User: The target is a bacterial Roadblock/LAMTOR2 domain-containing protein.

Target sequence: MLKHLLISNDGLMIASALPTGVDEDRVGAMSAALLSLGDRAGRELARGSIDRIMIQGEKGYVIMTSSGDEAVLTIMAKPNAKLGLIFLDIKRASEALAKLI

Starting nanobody sequence: QVQLVESGGGLVQAGGSLRLSCVVSGSVSSYLGAGWYRQAPGKQRELVAAILSSGVPLYVDSVKGRFTISKDNAKKTVYLQMNSLKPEDTADYFCNLVLDNRDEDTVWGQGTQVTVSS

A model of the two together, with the target as the first chain:
């Protein structure tokens, strides 16, 4: 089951759809920090602006992307998720949220 | 040419409930998402809840647990169920729809007034 977390680029929460028991503020702060560091690394390594950061762990994926200028979309997915479909869903969600917020 | 018409607003006592409807008319081949917004007198319009085309809902903190956004694609309608209403929920409520076209155009409705008396 895909869940969505929407945070501002400075780490403040705008809206949330995380599972019960997940600390939204901590996830928001971690997501903002990772995207900031990833954007710096992408520029340093001549890869331009980053599209997303993906964390692949034993129990699944965490995928983070910007939504417009003001928000971060963080998605949690199970290990058997089909990444191509998830990336398409994330792209559509990011486009929608950029207009909705 | 896509049009949105909101309905369901009115006067209700605090603690009460209302269900807003946003009916989409016209030819809509595909959309990315929809939202409900509100604007109180003297304030800026603010997001209340959004629903992505996938069906995933999002809420601002002030309405979590009290409001539910949903959609019925067969009826081309987006709903906002508002429970446990408070006087601070008093506002003009608007829906929008983000189209899945090249420009990602946004269509707005005309609004429906919700007044919550104490």
């Amino acid at each position: 089951m895909l869940k969505h977390l929407l945070i501002s680029n400075d780490g403040l929460m705008i809206a949330s759809a995380l599972p019960t028991g997940v600390d939204e503020d901590r996830v928001g702060a971690m997501s903002a920090a990772l995207l900031s560091l990833g954007d710096r690394a992408g520029r340093e390594l001549a890869r331009g602006s980053i599209d997303r950061i993906m964390i692949q762990g034993e129990k699944g994926y965490v995928i983070m992307t910007s939504s417009g200028d003001e928000a971060v979309l963080t998605i949690m997915a199970k290990p058997n998720a089909k990444l191509g479909l998830i990336f398409l869903d994330i792209k559509r969600a990011s486009e929608a949220l950029a207009k909705l917020i | 040419q896509v049009q949105l018409v909101e309905s369901g607003g009115g006067l209700v006592q605090a603690g009460g409930s209302l269900r807003l409807s946003c009916v989409v008319s016209g030819s809509v081949s595909s959309y990315l998402g929809a939202g409900w917004y509100r604007q109180a007198p003297g304030k800026q319009r603010e997001l209340v809840a959004a629903i992505l085309s996938s069906g995933v809902p999002l809420y601002v903190d002030s309405v979590k647990g009290r409001f539910t956004i949903s959609k019925d694609n067969a009826k081309k309608t987006v709903y906002l169920q508002m429970n446990s209403l408070k006087p601070e929920d008093t506002a003009d409520y608007f829906c929008n729809l983000v189209l899945d076209n090249r420009d990602e155009d946004t269509v707005w409705g005309q609004g429906t007034q919700v007044t919550v008396s104490s």

Model: The structures and binding effects discussed here are a prediction model's best guesses, and none has been measured.

User: Numbering each chain sequentially, the first step changes the binder's L to R at position 32 in CDR1 and D to G at position 100 in CDR3. What happens?

Model: The pair underperforms the starting design in silico. L32 rests against the target's helix at E95 and A96, and R32 keeps A96 while forming a salt bridge to E95. G100, however, gives up the aspartate's salt bridge to target R92. New contacts around the target's K99, L100 and I101 apparently do not compensate. The start remains the baseline.

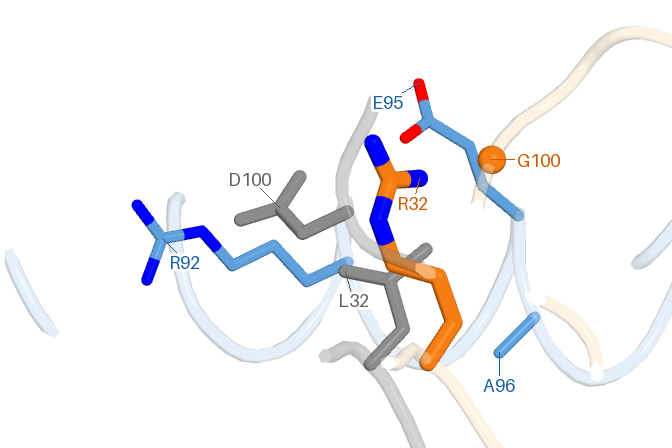
Binder L to R at position 32 and D to G at position 100, near target R92, E95 and A96, with old side chains gray, new ones orange and target residues blue. The close-ups each come from a single predicted structure, whose polar contacts are dashed; the description keeps to bonds found in a majority of the models.

User: What about L to F at position 52, V to W at position 56 and L to W at position 58, all in CDR2?

Model: These are favored by the calculation and become the baseline. F52 keeps leucine's contacts with target A93 and L97 and adds L5 and A96. Where V56 meets only target H4, W56 packs against I7 and I75 on the strands and D89, I90 and A93 on the helix, and hydrogen bonds to N9. W58 trades target L97 for L5. Large rings plausibly suit this mostly hydrophobic surface, though the credit belongs to the trio.

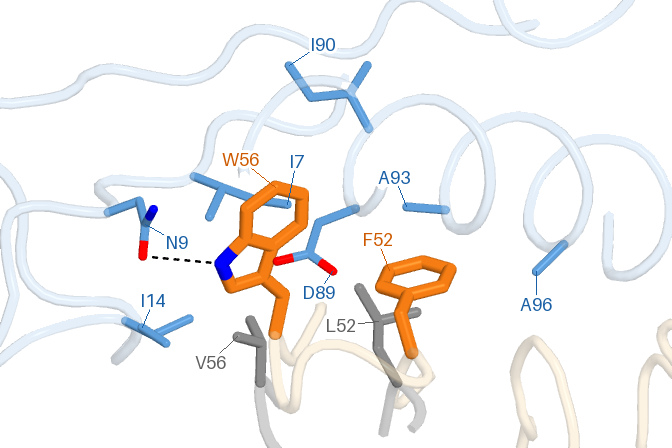
L to F at position 52 and V to W at position 56, with target I7, N9, I90 and A93.

User: Next come L to S at position 32, G to R at position 35 and F to L at position 52.

Model: Together they are predicted to be very harmful, and the model cannot place the binder reliably. Shrinking L32 may cost its packing on target R92 and E95, removing the F52 ring may loosen the hydrophobic contact, and arginine may not fit where G35 skims target L100. The baseline stays.

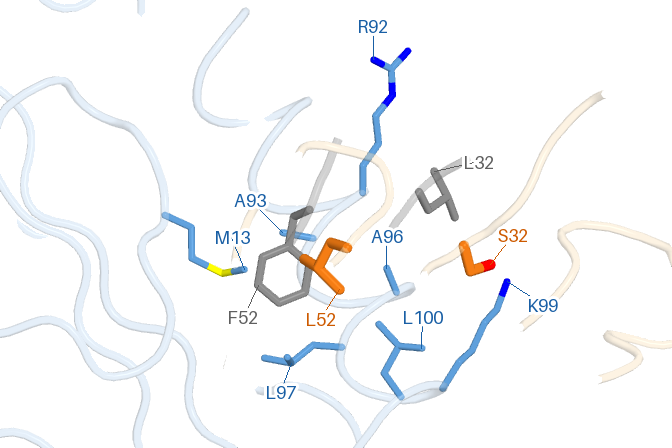
F to L at position 52 and L to S at position 32, beside target R92, A93, A96 and L97.

User: And L to M at position 32 alone?

Model: It is strongly disfavored by the calculation, leaving no dependable binding mode. Methionine is hydrophobic and similar in size, so perhaps leucine's branched shape matters against target R92 and E95. The contacts do not explain so large a drop.

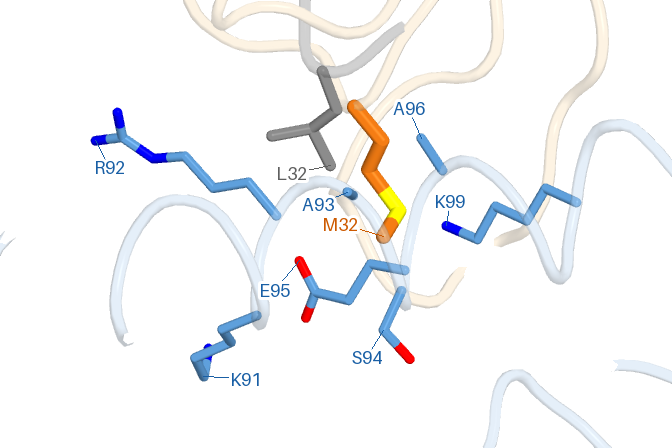
L to M at position 32, overlaid on the earlier pose near target R92, E95 and A96.

User: How does V to F at position 98, in CDR3, fare?

Model: It underperforms badly in silico. V98 nestles against target A96, K99 and L100, whereas the variant has no trustworthy pose. A rigid ring may be too large for a spot that compact valine already fills.

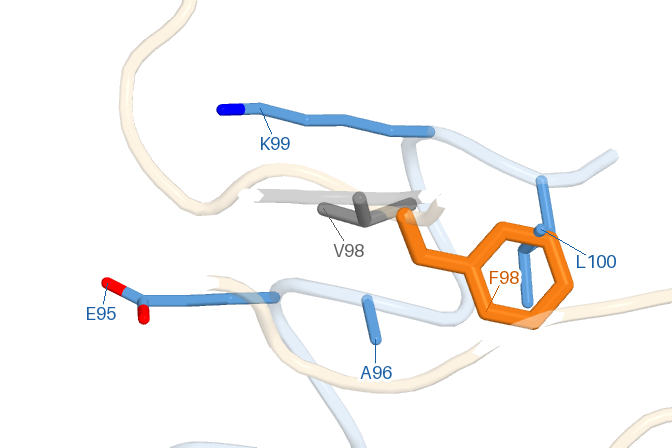
V to F at position 98, overlaid on the earlier pose with target A96, K99 and L100.

User: What does W to R at position 56 do?

Model: That substitution is predicted to be severely damaging, and the docking becomes uncertain. Arginine can donate hydrogen bonds, but it lacks the broad nonpolar face that W56 presents to target I7, I75 and I90. Burying a charge there is probably costly too.

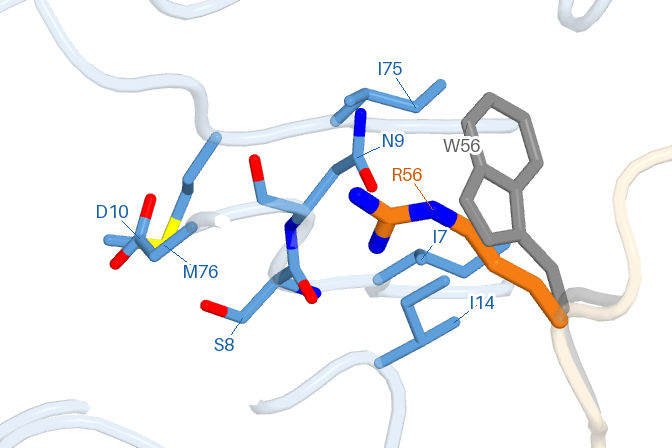
W to R at position 56, placed on the earlier pose near target I7, N9 and I75.

User: Suppose the step is L to P at position 32, F to P at position 52 and S to G at position 53.

Model: This is computed to be highly unfavorable, with no convincing complex. L32 and F52 both lean on the target's helix, while S53 only brushes R92. Prolines remove much of that packing surface and, along with a flexible glycine, could reshape the loops.

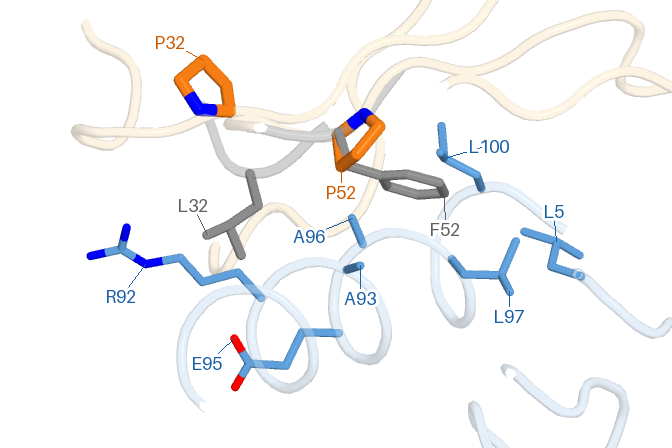
F to P at position 52 and L to P at position 32, superposed on the earlier pose with target L5, R92, A96 and L97.

User: What about Y to G at position 59, in CDR2?

Model: It is predicted to be helpful and joins the baseline. Neither tyrosine nor glycine makes lasting contact with the target here, so the contacts offer no explanation. An indirect effect through the backbone beside the binder's W58 is conceivable.

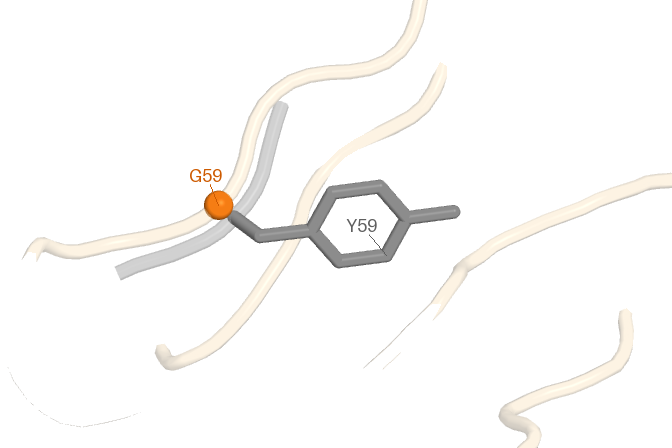
Y to G at position 59, with no target residue close enough to draw.

User: Now take L to Y at position 32, A to I at position 34 and F to M at position 52.

Model: The calculation heavily disfavors this set and finds no reliable pose. Larger residues may crowd the places where L32 meets target R92, E95 and A96 and where A34 grazes target L100. Methionine also lacks the flat ring that F52 lays on target L5 and the helix. Any of these could be responsible.

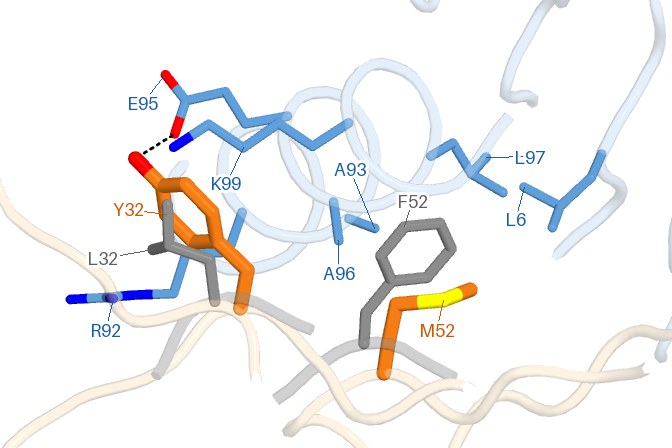
F to M at position 52 and L to Y at position 32, near target R92, A93, A96 and L97.

User: How about S to W at position 53, in CDR2?

Model: It is predicted to be very damaging. Serine hardly reaches target R92, while tryptophan packs on D89, R92 and A93. But the binder shifts: F52 loses target L5, S54 loses D89 and W56 loses I7, although W58 picks up A15. The added bulk seems to gain contacts by displacing more valuable ones.

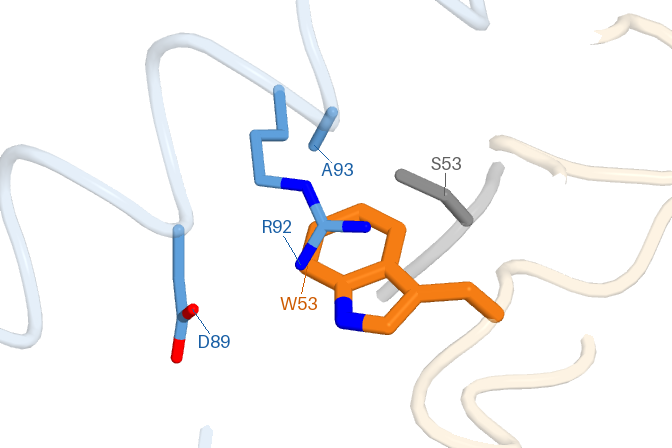
S to W at position 53, against target D89, R92 and A93.

User: What comes of A to L at position 50, in CDR2, with E to Q at position 104, in CDR3?

Model: The pair outperforms the baseline in silico and replaces it. L50 packs on target L100, which alanine only grazes, while the binder's Y37 stops packing there and F52 gains target I7. Q104 lightly touches target E95 and K99, where glutamate has no steady contact, and the binder's D100 no longer sits near the like-charged E95. Better hydrophobic filling and less repulsion may both contribute.

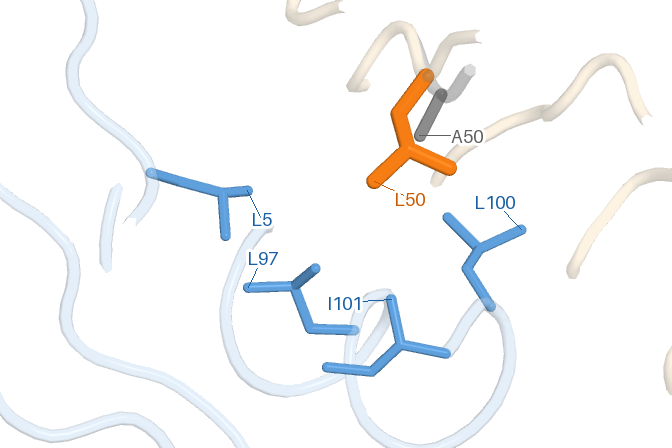
A to L at position 50, with target L5, L97, L100 and I101.

User: Consider G to V at position 35, F to L at position 52 and S to Y at position 54.

Model: The combination underperforms by a wide margin in silico, with no settled placement. It removes the ring spanning target L5, I7, A93, A96 and L97, and adds bulk where G35 approaches target L100 and S54 meets D89. Lost packing and crowding are both plausible causes.

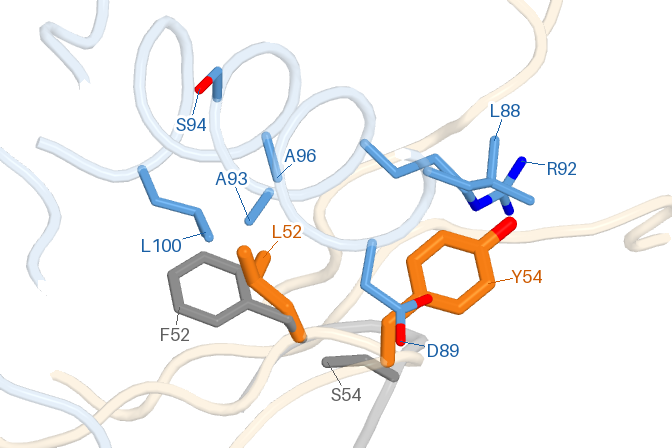
F to L at position 52 and S to Y at position 54, overlaid on the earlier pose near target D89, A93 and A96.

User: And W to V at position 56, restoring the starting residue?

Model: Reverting is computed to be strongly unfavorable, and the pose is no longer credible. Valine cannot hydrogen bond to target N9 through its side chain, and is likely too short to span I7, I75, I86 and I90. The starting design docks with valine, but this baseline appears to depend on tryptophan.

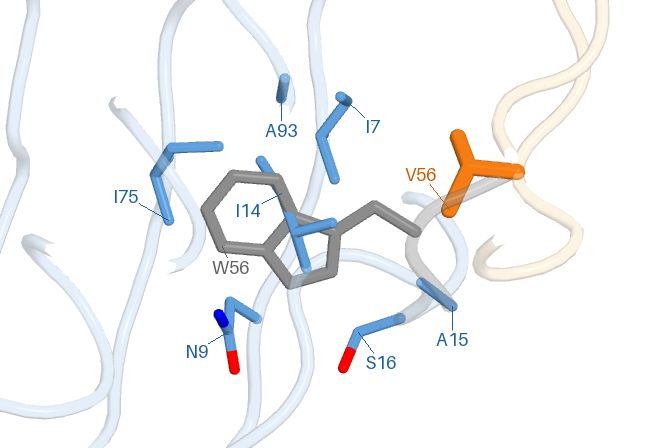
W to V at position 56, near target I7, N9, I75 and A93.

User: What of L to I at position 50, with N to Y at position 96 and T to R at position 106 in CDR3?

Model: They are predicted to be very harmful, leaving the binding mode unresolved. Isoleucine branches closer to the backbone and may fit target L100 less well. The binder's N96 and T106 only skirt target L100 and K99, respectively, so tyrosine could crowd the former and arginine repel the latter.

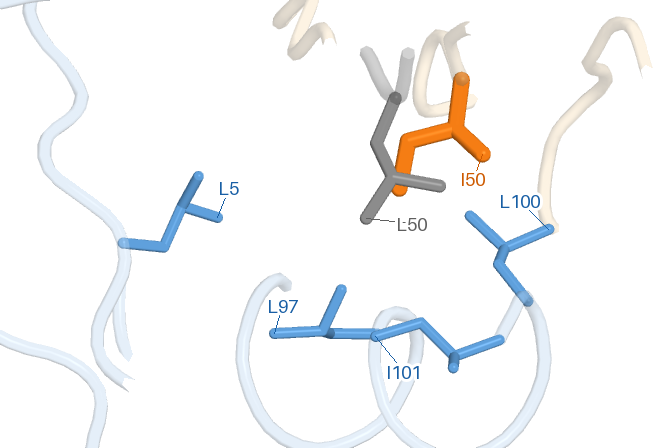
L to I at position 50, with target L5, L97, L100 and I101.

User: How does L to Q at position 32 do?

Model: Glutamine is sharply disfavored by the calculation, with no firm pose. L32 packs on target R92 and A96 in this baseline. As with methionine, an unbranched replacement of similar size may not reproduce that fit.

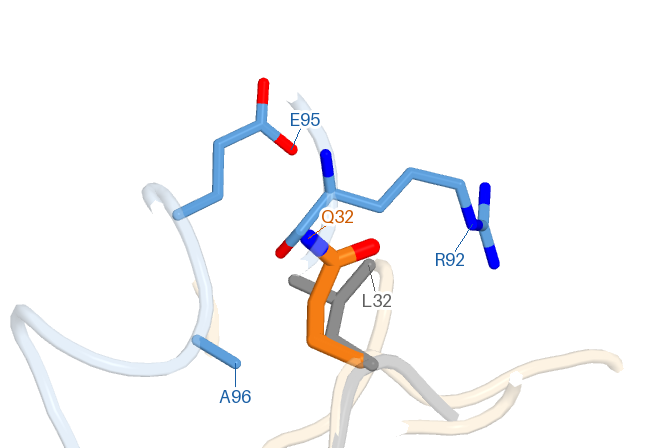
L to Q at position 32, placed on the earlier pose beside target R92, E95 and A96.

User: Next are Y to S at position 31, F to Y at position 52 and N to D at position 96.

Model: This step is computed to be very unfavorable and yields no reliable complex. Y31, in CDR1, has no persistent target contact. Y52 would bring a hydroxyl among target L5, I7 and L97, and D96 a charge near target L100. Either could suit such nonpolar surroundings poorly.

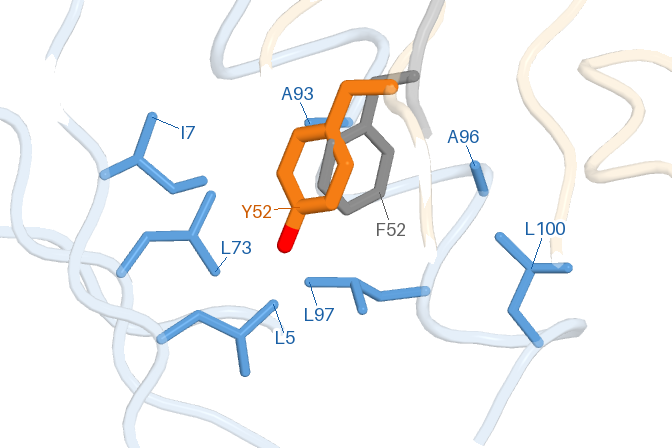
F to Y at position 52, superposed on the earlier pose with target L5, I7, A93 and L97.

User: What if F to Y at position 52 comes with N to R at position 96?

Model: That pair also underperforms severely in silico, without a dependable pose. Both charges at binder position 96, near target L100, now accompany large losses, but each comes with Y52, so their effects cannot be separated.

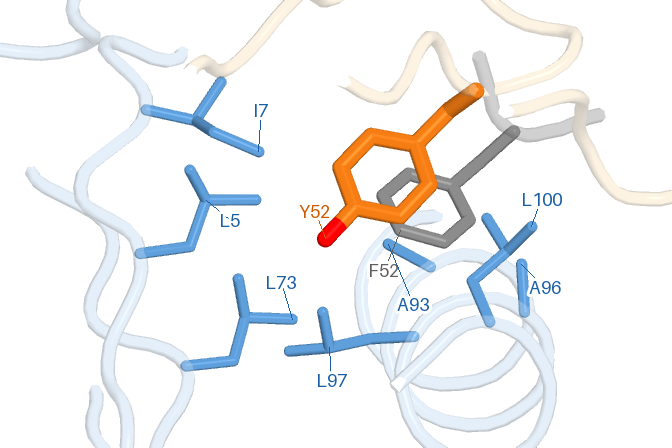
F to Y at position 52, among target L5, I7, A96 and L97.

User: And F to Y at position 52, S to N at position 53 and S to L at position 54?

Model: These are predicted to be highly damaging, and the placement is again uncertain. The recurring Y52 makes its hydroxyl a suspect, though it is never tested alone. Enlarging the serines beside target R92 and D89 could also disturb the fit.

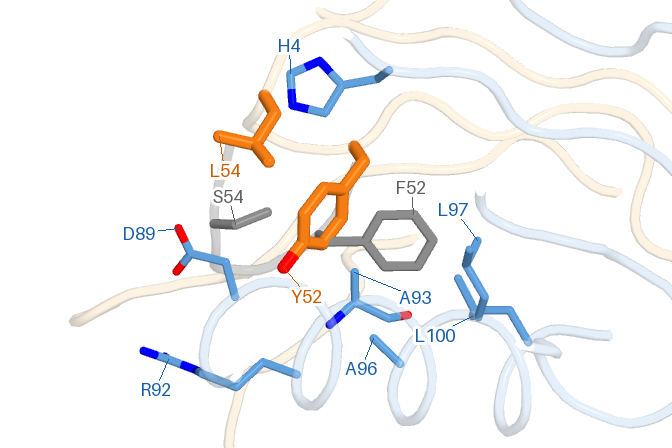
F to Y at position 52 and S to L at position 54, near target D89, R92, A93 and L97.

User: What happens with D to Y at position 100?

Model: The calculation strongly disfavors it and gives no credible pose, so the baseline stays. The binder's D100 has no stable target contact by now, so lost contacts cannot explain this. Tyrosine might alter the shape of CDR3.

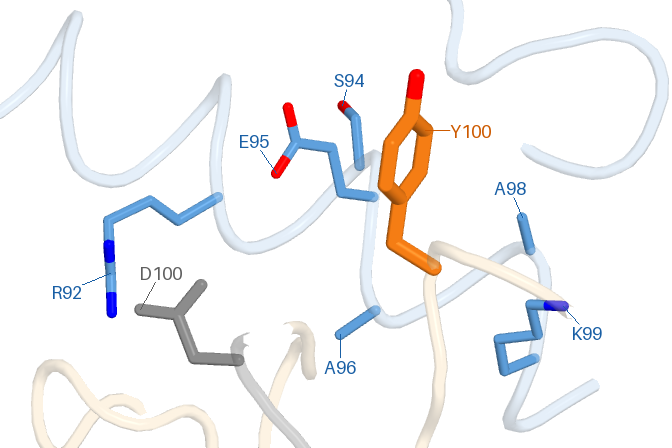
D to Y at position 100, overlaid on the earlier pose near target R92, E95 and K99.

User: Which design comes out best, and what does this target want?

Model: The best carries L50, F52, W56, W58, G59 and Q104. It far outperforms the start in silico, with a confidently predicted interface.

Final sequence: QVQLVESGGGLVQAGGSLRLSCVVSGSVSSYLGAGWYRQAPGKQRELVALIFSSGWPWGVDSVKGRFTISKDNAKKTVYLQMNSLKPEDTADYFCNLVLDNRDQDTVWGQGTQVTVSS

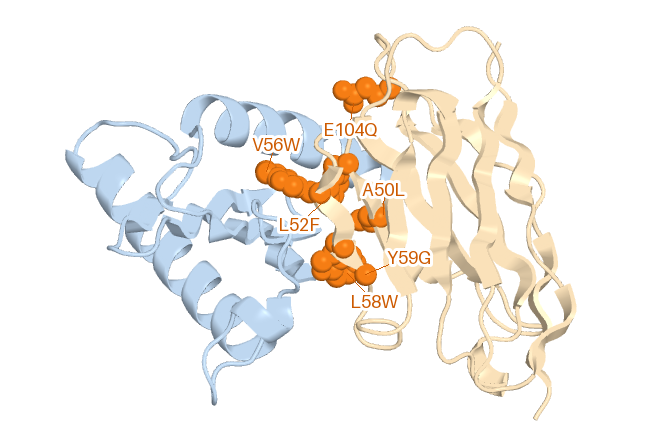
The whole final complex, with the target pale blue, the binder pale orange and side chains differing from the start as orange spheres.

The predictions favor an aromatic CDR2 covering the target's hydrophobic strand and helix residues. Tryptophan at binder position 56 has the clearest support, packing on target I7, I75, I86 and I90 and hydrogen bonding to N9. F52 spans target L5, I7, A93, A96 and L97, and W58 also covers L5.

Around these rings, they favor branched aliphatic residues: L32 on target R92 and A96, L50 on target L100, and V98 on target K99 and L100. In the framework, Y37 hydrogen bonds to the backbone of target L100, and K64 forms a salt bridge with target E24 despite the nearby like charge of binder D61. Neither contact is tested by substitution.

The predictions argue against replacing the binder's L32 or W56, and against large aromatics at its positions 53, 98 and 100. Replacing F52 or enlarging G35, S54 or N96 also looks risky, though that evidence comes only from combined substitutions.